# Designing a minibinder against sigma-70 region 4

A lone histidine stood among the alanines and serines of a helical binding site on the target, region 4 of sigma-70 from Actinomycetes. Valines and leucines gave the surface nonpolar patches, and charged side chains lay around them.

Target sequence: MTTVAELLDHGLSDWSHVLAHRADEAVIDAVRARFMGAGVPVELVADTLRDGGAALHQAVASERSDWATPFGGLLAVALLTAEVAAYCSHLVARASAVRSVAVDSLLEDFSAVAVASELGVSRQKVYEIGRGGAKLRDALRQANR

Starting minibinder, 83 residues: SSSAQDAVEAIIFILGLMTYLEDNSVDETIEAMEFQTEDSSPSRLQIYISGLQDELENEGEELSPEQIELFKEAIERLQEMLQ

Predicted starting complex, target first:
Amino acid sequence: MTTVAELLDHGLSDWSHVLAHRADEAVIDAVRARFMGAGVPVELVADTLRDGGAALHQAVASERSDWATPFGGLLAVALLTAEVAAYCSHLVARASAVRSVAVDSLLEDFSAVAVASELGVSRQKVYEIGRGGAKLRDALRQANR
Amino acid sequence: SSSAQDAVEAIIFILGLMTYLEDNSVDETIEAMEFQTEDSSPSRLQIYISGLQDELENEGEELSPEQIELFKEAIERLQEMLQ
């Protein structure tokens, strides 16, 4: 049997999980407070991040007079869309980091021309991405010591 | 060491900006950055600022003119957030 205290702690853990793309607990706390103040449940935030804002975009594109109502109103939509934007920026940074390390590693075995051809980018871009990857790998080694 | 972890975080942040710039304008990239860094702590903002400054000082010859513009604008905007 889960205690009331454990259920309440679980609810806060849900917000920390959904907002994990935010770097600081203070930021998570502030964002959670704004959503709770707007009446937006954590599940709606999670669903909105999962579909990348697609449902919101479809709703506004419908041109229905009350298109924002299913999301909790215009303020809720503003908060939800801002969070989608923050999440997307986080995903770009994460994907960039991984791509950079992968390209740095590929250059150990393949020419930049070959890598560029496979990725559909210029040779110059391959070298740029790879330098970023090498720098990140070095920084990670230092952080892990 | 928090200094070594700060470097990792700055590099990832900068790689994200450079990747975003691949398909977007400097202005659009700054807007994306501002969404990500809104409400960030002063210490977090300073990590990003220091990383960008280090890139301009140490890797400026490897940066395109557009990347240089982006980094200078990002520094200015992040410094404004500290005020």

All structures and outcomes here were predicted by computation, and none was tested experimentally. Each candidate was made from, and compared with, the working design, meaning the best one found up to that point.

## L15->T

Placing threonine at binder position 15 ranked lower. The leucine, in helix 1, had rested against target G132 and formed a backbone hydrogen bond with target S96. The candidate had no reliable pose, but threonine's shorter, polar side chain may have filled this space poorly.

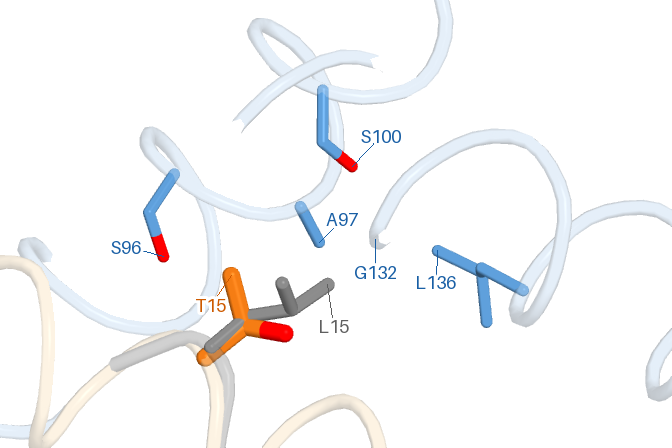
L15->T near target S96, G132 and L136, with the old side chain gray, the new one orange and target residues blue. The close-ups each come from a single predicted structure, whose polar contacts are dashed; only those that persist from model to model count as bonds in the text.

## E55->R and Q67->I

This pair also ranked worse. Binder E55 in helix 3 had formed a salt bridge with target K135, and Q67 in helix 4 a hydrogen bond with target E128. Neither replacement could offer the same chemistry, so either might explain the loss; the binder's placement became uncertain.

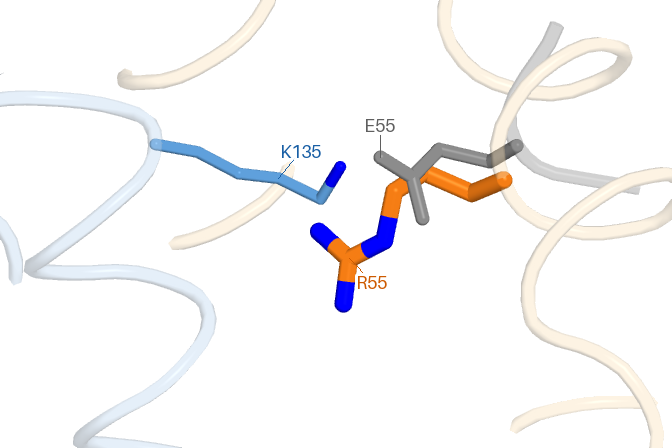
E55->R beside target K135.

## M18->L and F35->L

The two leucines left the ranking about level, and neither was kept. In helix 1, M18 had lain against target E128, which L18 only grazed. In helix 2, position 35 exchanged packing against target A82 and A85 for a backbone hydrogen bond to target R22. Binder A32 lost its backbone bond to target S89.

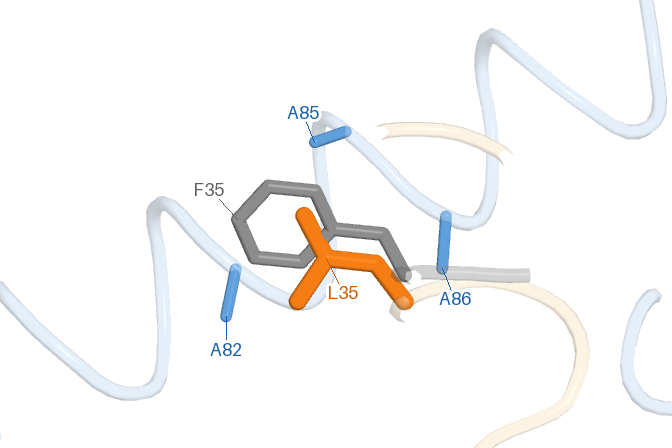
F35->L with target A82, A85 and A86.

## E22->M

Methionine at position 22 brought a large predicted loss. The helix 1 glutamate had formed salt bridges with target R99 and K125. No dependable pose emerged, plausibly because a neutral side chain could not pair with those positive charges.

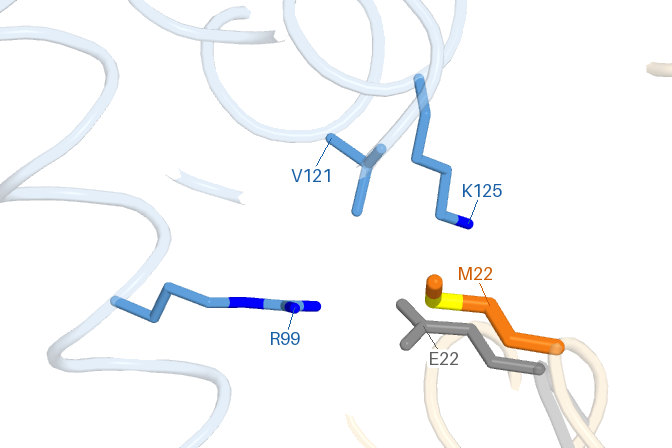
E22->M near target R99, V121 and K125.

## R44->P

The proline candidate ranked far lower. Binder R44, in helix 3, had leaned on target A23 and paired with target D24. Proline removed the charge and may also have distorted the helix, though the modelled complex was too uncertain to separate these effects.

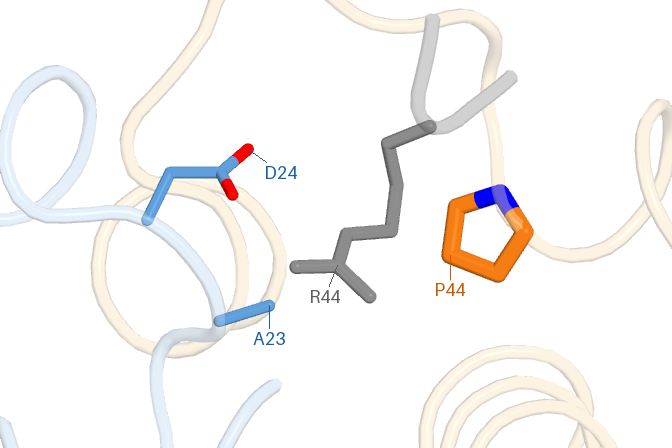
R44->P laid onto the earlier design's pose, beside target A23 and D24.

## I12->T and F35->Q

These mutations made little difference to the rank and were dropped. In helix 1, I12 had touched target A93, A97 and L136, whereas threonine reached only A93. Q35 kept target A85 but lost A82, and binder A32 lost its bond to target S89. A new salt bridge from binder E59 to target K135 may have compensated.

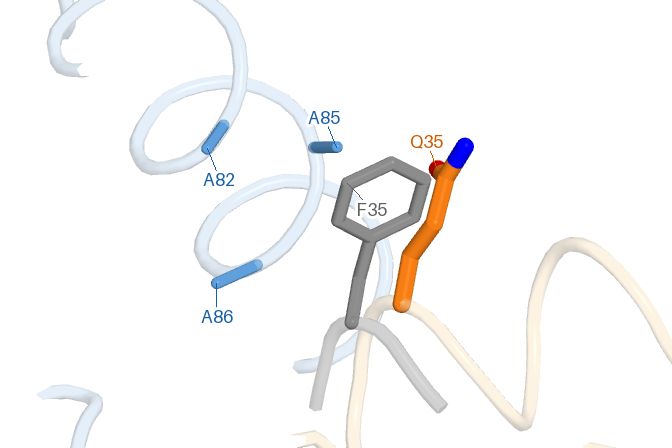
F35->Q with target A82, A85 and A86.

## E22->P

With proline at position 22, the design ranked worse. Like methionine, it lacked the charge that had engaged target R99 and K125, and the binder could not be placed reliably. The two results suggested that the acidic group mattered.

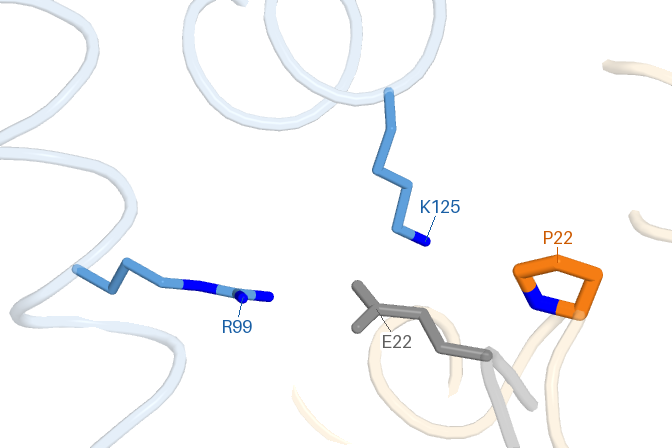
E22->P beside target R99 and K125.

## A4->V and Y20->F

Together these helix 1 mutations gave a predicted loss. A4 had nestled against target Q142 and A143, and Y20 against target V92. Without a trustworthy pose, it was unclear whether the added bulk or the missing hydroxyl was responsible.

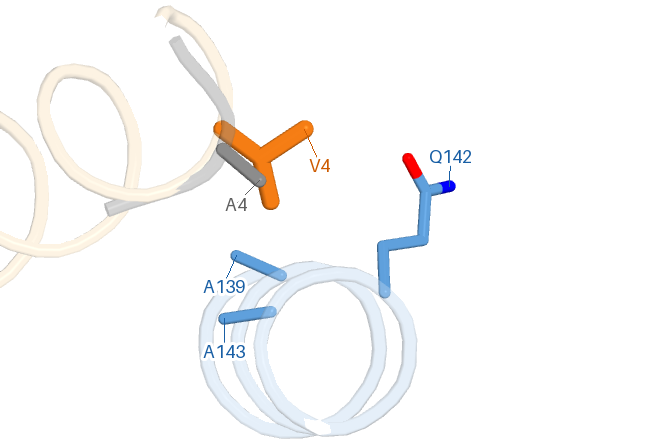
A4->V near target A139, Q142 and A143.

## I11->Y, E22->W and F35->V

The triple mutant ranked far worse. Large rings replaced I11, which had packed against target K135 and L136, and E22, the partner of target R99 and K125, while position 35 shrank. The new contacts were unresolved. Removing the glutamate again was a likely contributor.

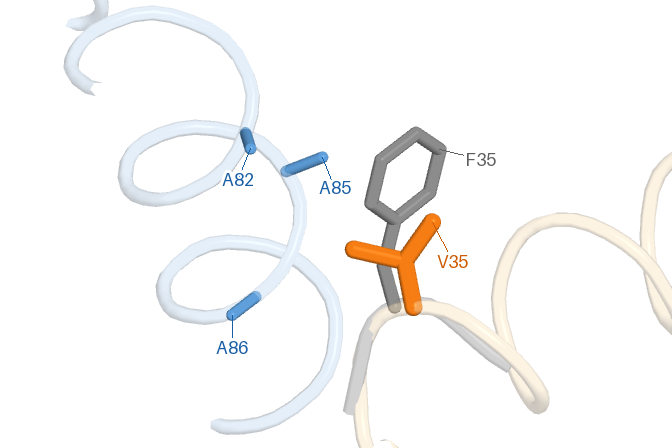
F35->V laid onto the earlier design's pose, with target A82, A85 and A86.

## I11->F

Phenylalanine alone at position 11 ranked lower. It was nonpolar like isoleucine, yet yielded no convincing pose. As with tyrosine, a rigid ring may have fitted poorly between helix 1 and target K135 and L136.

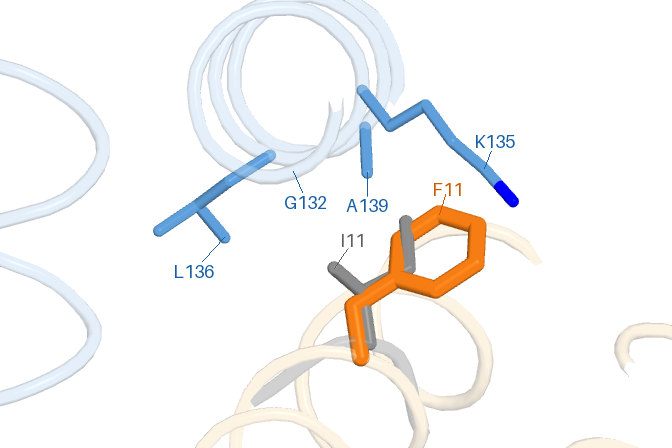
I11->F among target G132, K135, L136 and A139.

## F35->A

Trimming position 35 to alanine ranked higher, and this candidate became the working design. The ring had contacted target A82 and A85, whereas alanine merely brushed target R22 and A86. These contacts did not explain the gain, although less bulk may have let helix 2 settle more easily.

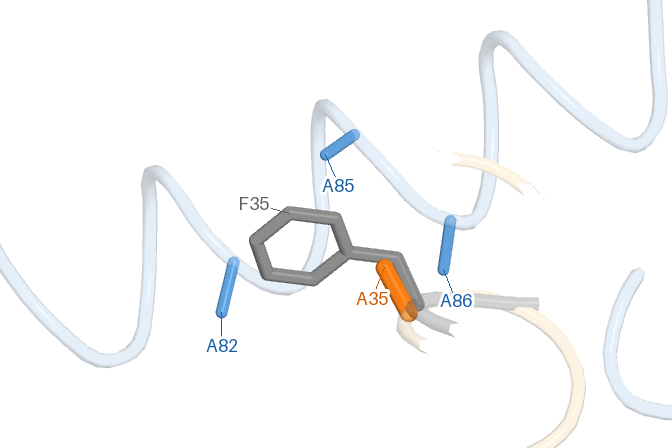
F35->A with target A82, A85 and A86.

## G16->S

Serine at position 16 ranked about the same and was not retained. Glycine, in helix 1, had scarcely reached the target, while serine met target V92 and A93. Binder L15 gained contact with target S100, but A32 lost its backbone bond to target S89, perhaps an even trade.

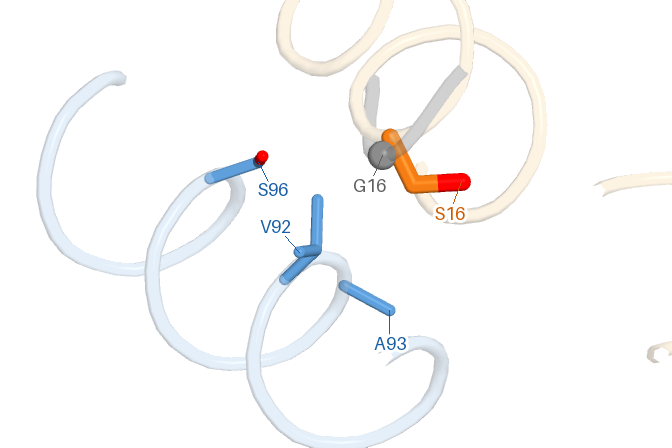
G16->S near target V92, A93 and S96.

## G16->P, E22->K and Q36->N

A large predicted loss followed this combination. It put proline inside helix 1, set a positive charge where E22 had faced target R99 and K125, and shortened Q36, which had contacted target R22 and S89. The pose was unreliable, and no single mutation could be blamed.

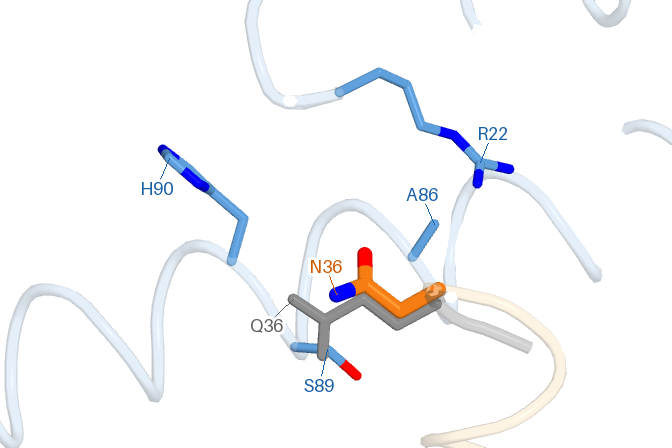
Q36->N with target R22, A86, S89 and H90.

## L15->T, A32->N and Q67->D

This candidate ranked far lower. T15 touched target S96 where leucine had touched G132, and N32 still hydrogen-bonded to target S89. Target S96 gained a backbone bond from binder G16 but lost its bond to binder T19. Where Q67 had bonded to target E128, D67 brought a like charge close. Repulsion plausibly added to the cost already seen for L15->T.

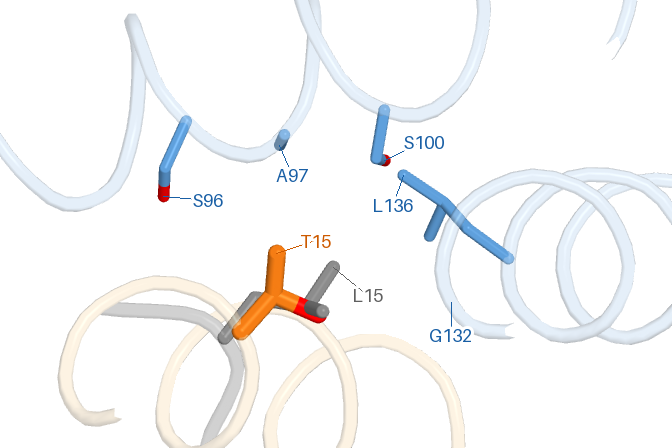
L15->T near target S96, S100 and G132.

## Q36->Y

Tyrosine at position 36 produced a predicted gain and joined the working design. Glutamine, in helix 2, had touched target S89 and made a backbone hydrogen bond to target R22. Tyrosine spread across target S89, H90 and A93, with a backbone hydrogen bond to the histidine, while binder A35 settled against target A86. The small residues around H90 probably left room for a broad ring.

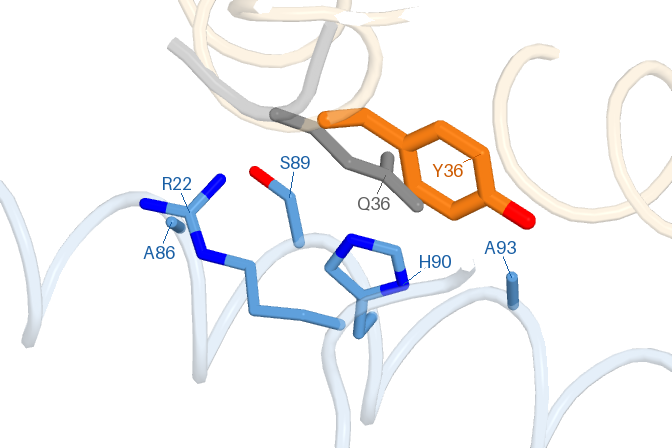
Q36->Y with target R22, S89, H90 and A93.

## E9->A, G16->L and E62->Y

The ranking held roughly steady, so the working design stayed as it was. Position 9 made no lasting contact before or after. L16 reached target S89, V92 and A93, and Y62 in helix 3 stayed against target R131 without glutamate's salt bridge. Binder L15 shifted from target G132 to S100, and R44 lost its bridge to target D24. Added packing may have balanced the lost charge pairs.

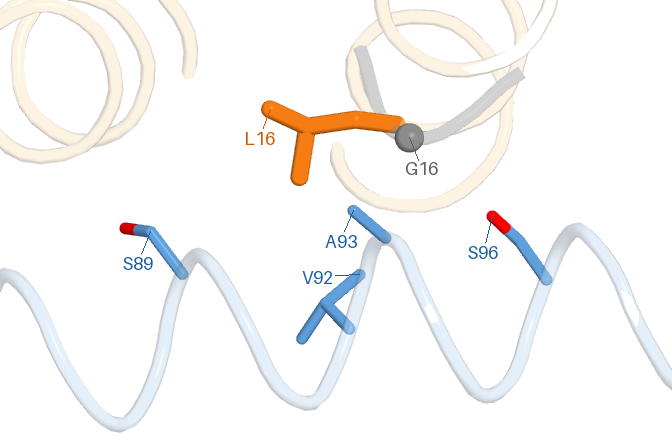
G16->L near target S89, V92, A93 and S96.

## M18->K, E38->D and E62->Y

These three ranked better and were carried forward. K18 only skimmed target K125 and E128, where methionine had packed against E128. Loop position 38 traded a salt bridge with target R34 for a backbone hydrogen bond to target R22. Y62 again kept only the packing against target R131, and binder E59 lost its bridge to target K135. The contacts offered no clear reason for the gain.

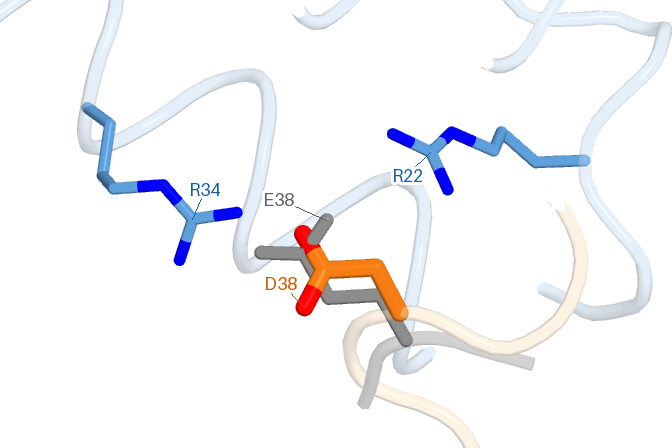
E38->D beside target R22 and R34.

## A7->K and F71->I

This pair ranked higher and entered the working design. In helix 1, A7 had made no steady contact, and lysine lightly touched target A139 and Q142. Position 71, in helix 4, had no steady target contact in either form. An effect on the binder's own fold was possible, but neither mutation was tested alone.

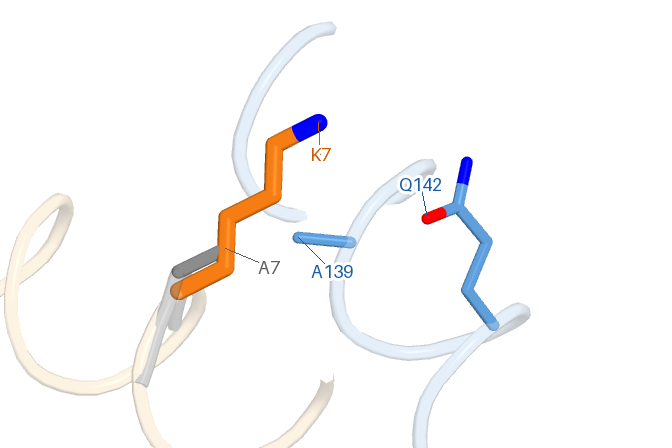
A7->K near target A139 and Q142.

## The final design

The last working design was the best overall and ranked far higher than the start, with a confidently predicted interface. It carried A7->K, M18->K, F35->A, Q36->Y, E38->D, E62->Y and F71->I.

Final sequence: SSSAQDKVEAIIFILGLKTYLEDNSVDETIEAMEAYTDDSSPSRLQIYISGLQDELENEGEYLSPEQIELIKEAIERLQEMLQ

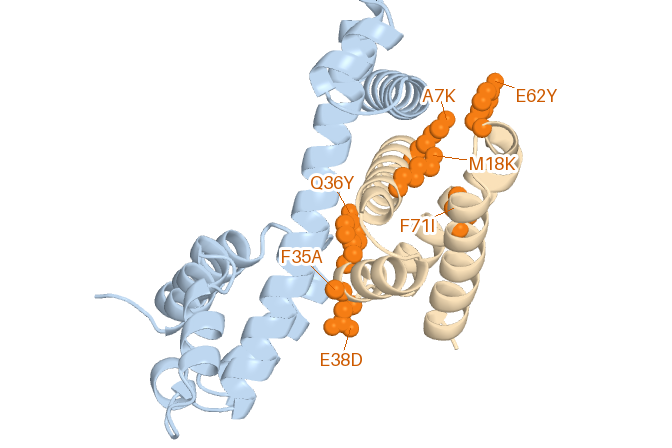
The whole final complex, with the target pale blue, the binder pale orange and side chains that differ from the start as orange spheres.

## What the predictions favored

Along binder helix 1, the predictions favored aliphatic side chains: V8, I11, I12 and L15 covered the target surface around A93, L136 and L140, while T19 hydrogen-bonded to target S96 and R99. On helix 2, a small alanine at 35 and a tyrosine at 36, lying against target H90, each gave a predicted gain as a single mutation.

Around this core, the favored side chains complemented the target's charges. The best supported were an acid at binder position 22, facing target R99 and K125, and, less directly, arginine at 44, facing target D24. Binder D39, E55 and E59 paired with target R34, K135 and R131 respectively, and neutral Q67 bonded to target E128.

The changes to avoid were removal of the charge at binder position 22, an aromatic ring at 11, threonine at 15 and proline in the contacting helices. Arginine at 55 and isoleucine or aspartate at 67 also looked unfavorable, although they appeared only alongside other mutations.